The target is a PH domain-containing protein from Rhabditida.

Target sequence: MLVNGRGLAQLCTDESYEAKLSGTLFLLQDGRWRSLHGILKANLLFLFNQPENVGVEAPCIILILEDCYMELCDDNATKRPYSFEVILKTTGRRFTFAADNFKSLERWISSLTVASLEYITITKQSFLEQLSGDEKKI

Starting binder: MSKREREFREAKRVAKELVEKKGMTYEEVVKKAQEALDNGEISDRAFLYIQIFAFQVAKAEEMRRQ

This is the structural model for those sequences.
Amino acid sequence: MLVNGRGLAQLCTDESYEAKLSGTLFLLQDGRWRSLHGILKANLLFLFNQPENVGVEAPCIILILEDCYMELCDDNATKRPYSFEVILKTTGRRFTFAADNFKSLERWISSLTVASLEYITITKQSFLEQLSGDEKKI
Amino acid sequence: MSKREREFREAKRVAKELVEKKGMTYEEVVKKAQEALDNGEISDRAFLYIQIFAFQVAKAEEMRRQ
Repeated sequence: MLVNGRGLAQLCTDESYEAKLSGTLFLLQDGRWRSLHGILKANLLFLFNQPENVGVEAPCIILILEDCYMELCDDNATKRPYSFEVILKTTGRRFTFAADNFKSLERWISSLTVASLEYITITKQSFLEQLSGDEKKI
Repeated sequence: MSKREREFREAKRVAKELVEKKGMTYEEVVKKAQEALDNGEISDRAFLYIQIFAFQVAKAEEMRRQ
């Protein structure tokens, strides 16, 4: 599969993919919390500086949620409540996020977990379909 | 702190204990949680949260070993 930043960014606006979740996420960068607008589609998390940038500018960050896990941060470890880390196995890269409140944290953790599980399921099914000659994907 | 938030934090604590301290697999934790749900010992929401945290904690343990 050919993947590049421009092609991935176009998936964010693709009408054939409904967003699983969109909303505010804060990212810890250089000791400061950066307010971003997140859009989760399939196993891709698109992060924009502002919601108005969607479809107008490329996302500033794209995370591919394959083979990763998440950990809730201890309340005092990040000096911010409702924080969690996403750890990418392939690169070892860690992203520290925070939600506005518990409801937002619950939704982000749940949706990101499901997106990761669905990616694994989709990949297995696509591989099996290729072996049998089937071309259908979810 | 709301009831839902307390359940969320409790599920994290329980999942960590079962996986990290008692060495249970994700599948074993989910089976134990399913039995608790079937017996009326936990709510549907608690069951959902335990599944989420059991997956994340088990994945983290897998990565730490390798």

Every structure and binding effect described here was predicted by computer, not measured.

The first design was E5Y+A60L. The binder's E5 rested against the target's F102, and its A60 against the target's Y69. The pair was predicted to compromise affinity. No reliable pose emerged, so crowding by the larger side chains is only a guess. The starting binder remained the working design.

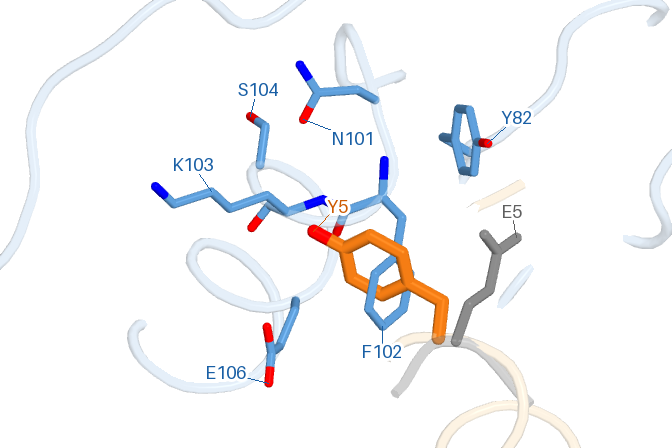
E5Y overlaid on the earlier pose near Y82, F102 and E106, with the old side chain gray, the new one orange and target residues blue. Here and below, any dashes link polar atoms that lie close in one sampled model; a bond that most other predictions lack is treated as absent in the text.

Next came M63E, replacing a methionine that lay against the target's Y69 and K89. Predicted binding worsened, and the swap was dropped. The binder could not be placed with confidence. Glutamate might have paired with the lysine, but perhaps shielding a charge from water beside the tyrosine ring cost too much.

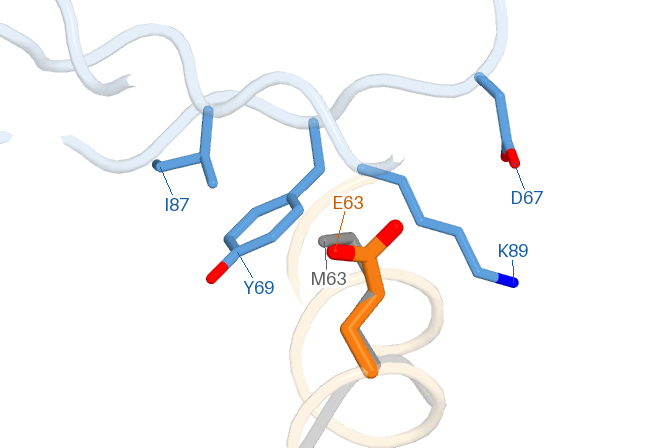
M63E overlaid on the earlier pose near the target's D67, Y69 and K89.

In R9K+K59F+A60R, the old R9 only grazed the target's D75 and Y82, K59 formed a salt bridge with its D67, and both K59 and A60 touched its Y69. These swaps seemed to leave predicted affinity lower and were not kept. The pose was uncertain. Phenylalanine cannot make that salt bridge, though any of the three swaps could have contributed.

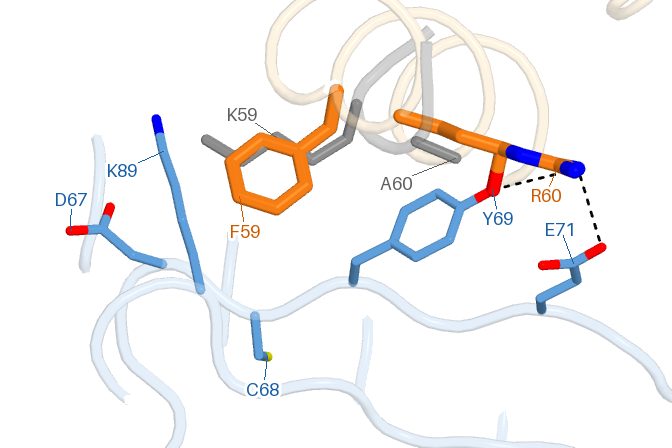
K59F and A60R with the target's D67, Y69, E71 and K89.

Y49Q+Q56F changed two polar contacts on the binder's third helix. Y49 hydrogen-bonded to the target's E106, while Q56 lay against its Y69 and M70 and hydrogen-bonded to T113 and the M70 backbone. The result was predicted to be a far poorer binder and was set aside. With no dependable pose, the loss of one ring and the bulk of another both remained suspects.

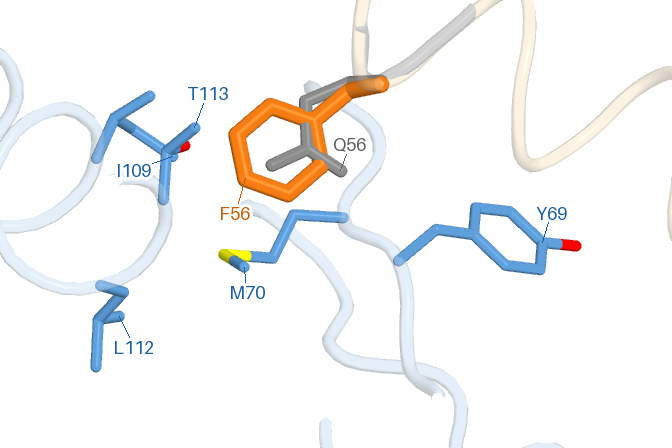
Q56F overlaid on the earlier pose near the target's Y69, M70, I109 and T113.

R4K+M63V replaced the arginine that formed a salt bridge with the target's E106, and the methionine beside its Y69 and K89. Predicted affinity was essentially unchanged, so the working design stood. V63 kept both neighbors, suggesting that a shorter nonpolar side chain sufficed. K4 leaned on the target's F102 instead of pairing with E106, and the binder's Y49 lost its hydrogen bond to that glutamate.

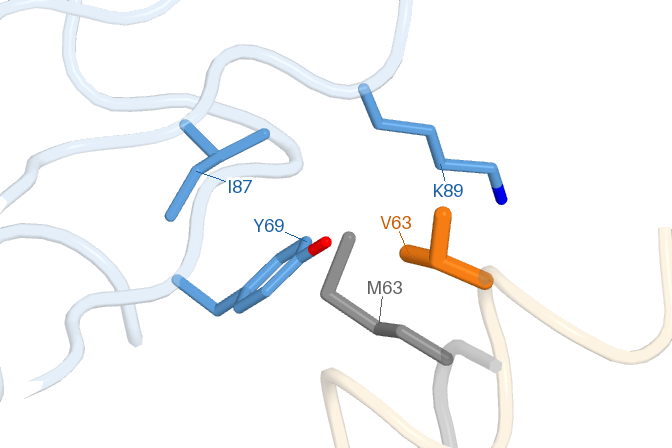
M63V beside the target's Y69, I87 and K89.

Q56V, on its own, replaced the glutamine that hydrogen-bonded to the target's T113 and M70 backbone. The swap greatly boosted predicted affinity and gave a new working design. Valine nestled against the target's M70 and L72, and the pose shifted. The binder's K12 gained a salt bridge to the target's D75 and a hydrogen bond to its C73 backbone, while K59 traded its salt bridge with D67 for a spot near the like-charged K89. A compact, greasy side chain plausibly suited this patch, but the gain may have depended on the wider rearrangement.

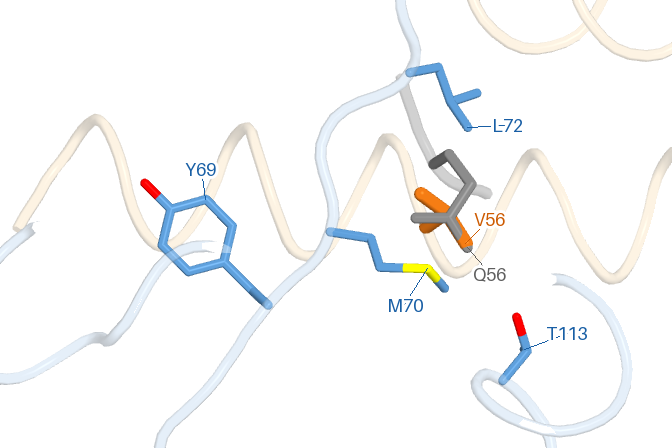
Q56V with the target's Y69, M70, L72 and T113.

L48R+M63E put charges in place of L48, which touched the target's L131, and M63, still beside its Y69 and K89. Modelled binding worsened sharply, and neither swap was kept. No convincing pose was found. M63E had already scored poorly alone, so the arginine's share was unclear.

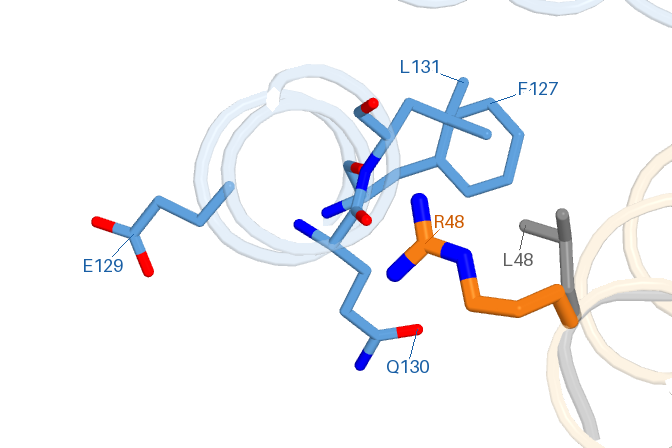
L48R overlaid on the earlier pose near the target's F127, E129 and L131.

Then came K12H+F55Y+V56Q. K12 contacted the target's L72, C73 and D75, F55 lay on its T113 and L117, and V56 met its M70 and L72. The trio appeared to leave predicted affinity about where it was, and was not adopted. H12 kept only L72, Y55 matched phenylalanine's contacts, and Q56 recovered its hydrogen bonds as K59 rejoined the target's D67. Polar gains and losses may have roughly balanced.

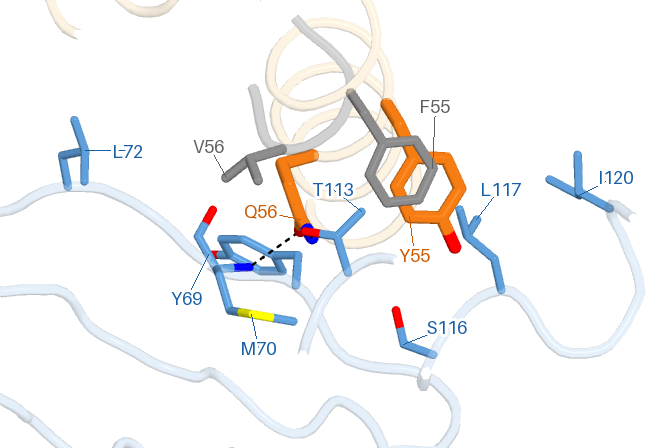
V56Q and F55Y with the target's M70, T113, S116 and L117.

E5R+K59N altered charges on both contacting helices. E5 hydrogen-bonded to the target's Y82 and touched its F102, while K59 sat near its positively charged K89. This was likely a far poorer binder than the working design, by prediction, and was discarded. Its pose was unresolved. Any relief from repulsion at K89 was apparently outweighed, perhaps by the charge reversal at position 5 or the loss of lysine's reach.

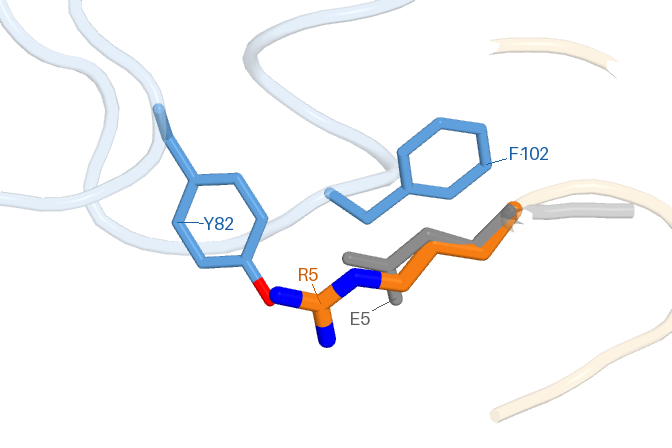
E5R overlaid on the earlier pose near the target's Y82 and F102.

In F8Q+E27K+V56K, the old F8 sat against the target's F102, L105 and E106, V56 against its M70 and L72, and E27 had no steady partner. Predicted affinity was greatly reduced, and the swaps were dropped. No trustworthy pose remained. Putting an amide and a charge into two largely nonpolar patches seems a likelier cause than the change on the outlying second helix.

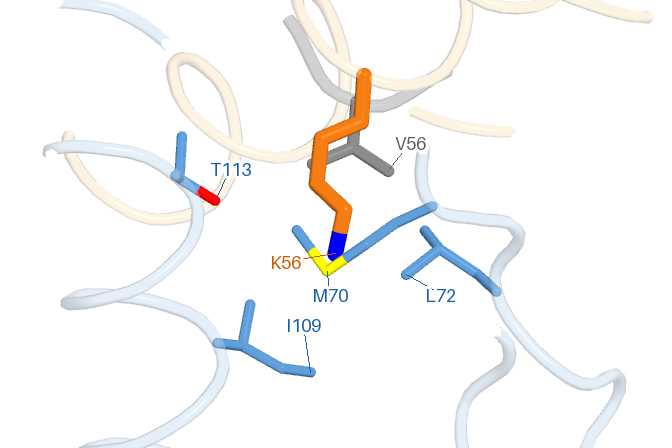
V56K overlaid on the earlier pose near the target's M70, L72 and I109.

K12H+L48F+F55Y revisited the lysine at the target's L72, C73 and D75, the leucine at its L131, and the phenylalanine at its T113 and L117. The combination raised predicted affinity and became the working design. In a shifted pose, F48 met the target's S110 and V114, Y55 extended its reach to S116 and I120, and H12 kept L72. The binder's F8 and F53 both gained the target's I109. Broader aromatic coverage probably outweighed the lost salt bridges to D75, though no swap was tested alone.

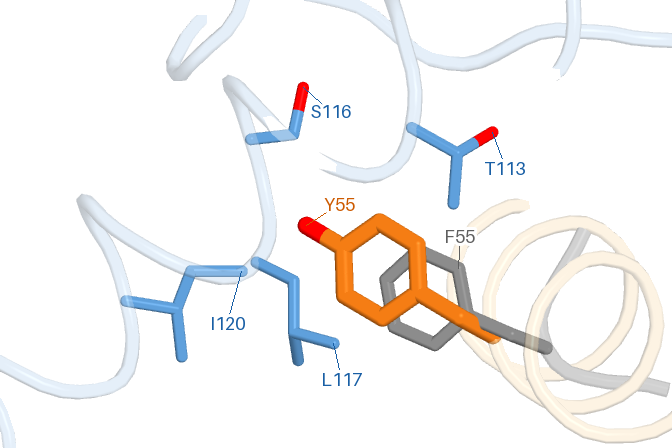
F55Y with the target's T113, S116, L117 and I120.

H12L+Y49K removed two rings, one resting on the target's L72 and the other on its E106. Predicted binding fell steeply, so both rings stayed. The model offered no firm pose. Leucine beside leucine and lysine beside glutamate look sensible on paper, but flat side chains may have fitted these surfaces better.

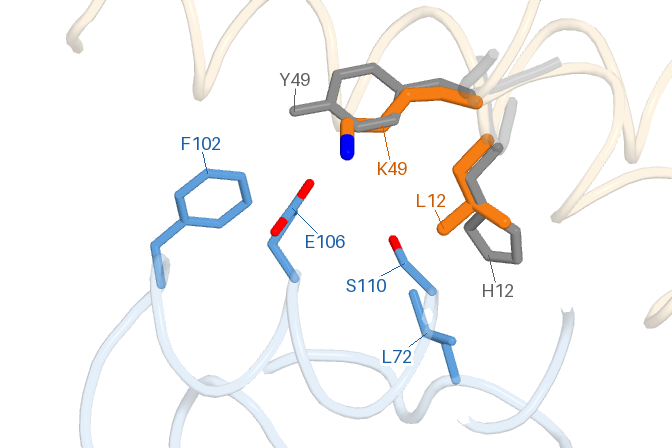
Y49K and H12L overlaid on the earlier pose near the target's L72, F102 and E106.

E5N+Y49V+Q66I changed E5 at the target's F102, Y49 at its E106, and the binder's terminal Q66, which hydrogen-bonded to the target's K89. These swaps seemed to leave predicted affinity far lower and were not carried forward. Without a credible pose, the cause could not be assigned, although every design altering position 5 or 49 so far had lost ground.

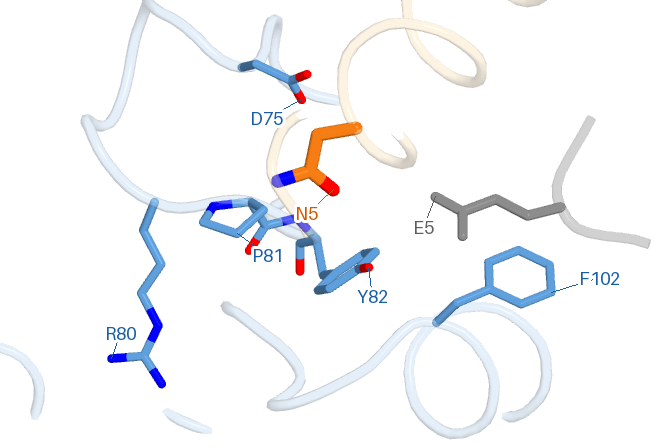
E5N overlaid on the earlier pose near the target's R80, Y82 and F102.

V56Q was then tried alone, with valine now touching the target's M70 and T113. The result was predicted to be on par with the working design, which kept valine. Glutamine added the target's Y69 and restored its hydrogen bonds to T113 and the M70 backbone, while the binder's Y55, K59 and R64 lost contacts. Valine's earlier advantage apparently depended on its surroundings. This design also differed from K12H+F55Y+V56Q only by L48F, yet matched a stronger working design, indirectly hinting that F48 helped.

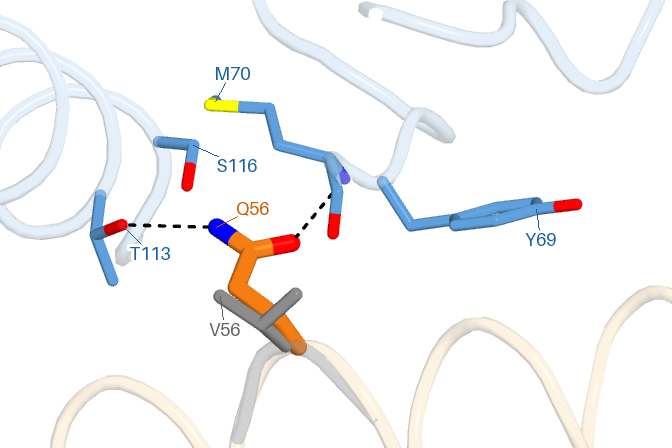
V56Q near the target's Y69, M70 and T113, with the old binder overlaid on the new pose.

R9Y+M63A replaced an arginine that just brushed the target's Y82 and a methionine lying against its C68, Y69 and K89. Predicted affinity improved, making this the working design. Y9 settled against the target's L72 and F102, while A63 kept only Y69. The new ring plausibly extended the nonpolar cluster around the binder's F8, but trimming position 63 may also have helped.

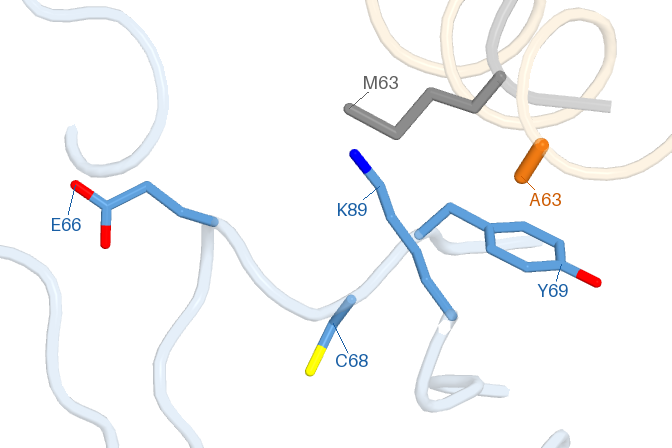
M63A with the target's C68, Y69 and K89.

Y49F+A60L changed the tyrosine hydrogen-bonded to the target's E106 and the alanine against its Y69. The pair severely compromised predicted affinity and was dropped. F49 still touched E106 but had no hydroxyl to offer it. L60 reached the target's Y69 and E71, and the binder's K59 lost a hydrogen bond to the target's L65 backbone. The missing hydroxyl, extra bulk beside a charged residue, or both could be responsible.

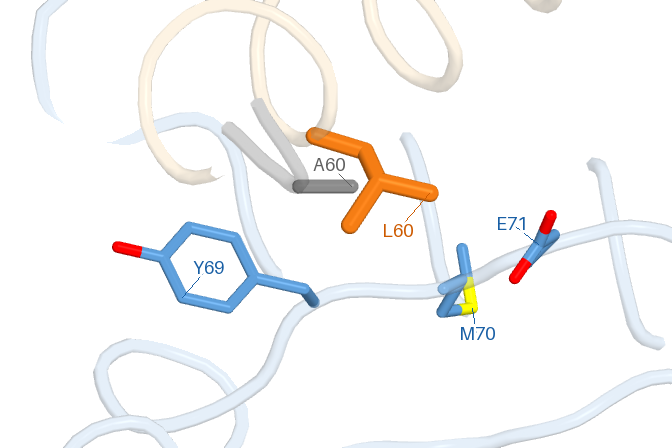
A60L with the target's Y69, M70 and E71.

V19I+V56Q changed one valine with no steady target contact and another that touched the target's M70. Predicted binding held, and the working design stayed as it was. I19 likewise found no partner, while Q56 again hydrogen-bonded to the target's T113 and M70 backbone. Those bonds may have roughly repaid the cost of taking an amide out of water.

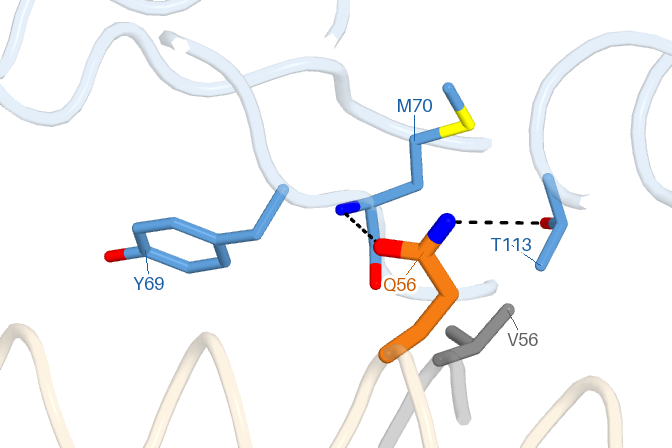
V56Q with the target's Y69, M70 and T113.

F8I+F53H replaced two phenylalanines. F8 contacted the target's F102, L105, E106 and I109, and F53 its L72 and I109. The swaps appeared to leave predicted affinity much lower and were not kept. The pose was undetermined, but a smaller branched side chain and a more polar ring would probably cover this greasy surface less well.

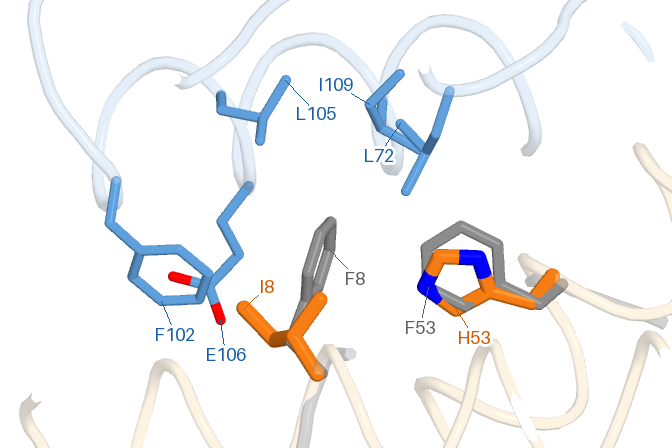
F8I and F53H overlaid on the earlier pose near the target's L72, F102, L105 and I109.

R4H+A63D+R64N changed R4, which touched the target's F102 and paired with its E106, A63 at its Y69, and R64, which paired with its E71. This was predicted to be a far poorer binder and was set aside. No secure pose emerged. The swaps removed both arginines' salt bridges and again put an acid at position 63, and any of these could have mattered.

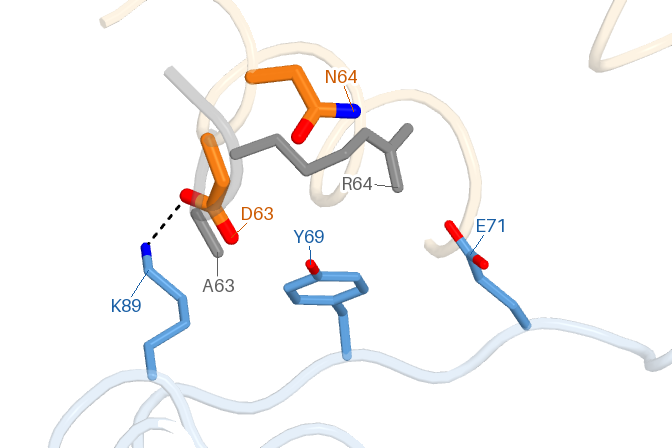
A63D and R64N with the target's Y69, E71 and K89.

The best design overall carried R9Y+K12H+L48F+F55Y+Q56V+M63A. It had a confidently modelled interface and was predicted to bind far better than the starting binder.

Final binder: MSKREREFYEAHRVAKELVEKKGMTYEEVVKKAQEALDNGEISDRAFFYIQIFAYVVAKAEEARRQ

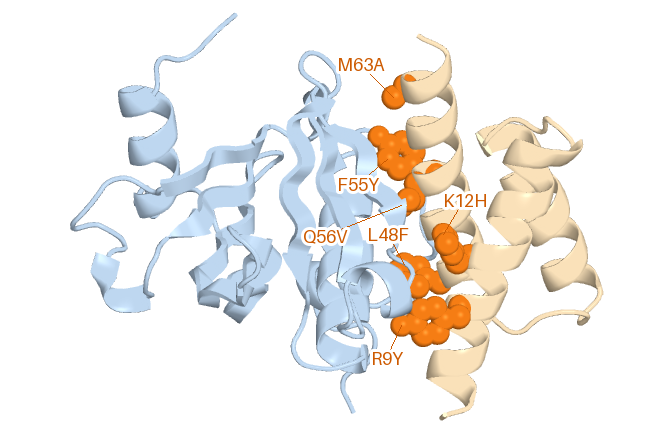
The final complex, with the target pale blue, the binder pale orange and side chains that differ from the start shown as orange spheres.

For this target, the predictions favor broad aromatic coverage with polar contacts around it. The binder's F8, Y9, H12 and F53 together covered the target's L72, F102, L105 and I109. On the third helix, F48 met the target's S110 and F127, I52 its S110 and T113, and Y55 its T113 and L117, with a hydrogen bond to S116. Position 56, facing the target's M70, favored valine at first and accepted glutamine about equally in later designs. Near the target's Y69, the predictions favor alanine at 60 and a small nonpolar residue at 63.

Among the polar residues, the predictions favor keeping Y49 at the target's E106, E5 beside its F102, and K59, which ended up hydrogen-bonded to its S116 and the backbone of L65 and C68. R4 and R64 supplied salt bridges to the target's E106 and E71, although a design with lysine at 4 held level.

The clearest thing to avoid is an acid at 63. Designs with larger residues at 60, lysine or phenylalanine at 56, arginine at 48, or no phenylalanine at 8 were also predicted to bind worse, but those swaps came in combinations, so each is a caution rather than a rule.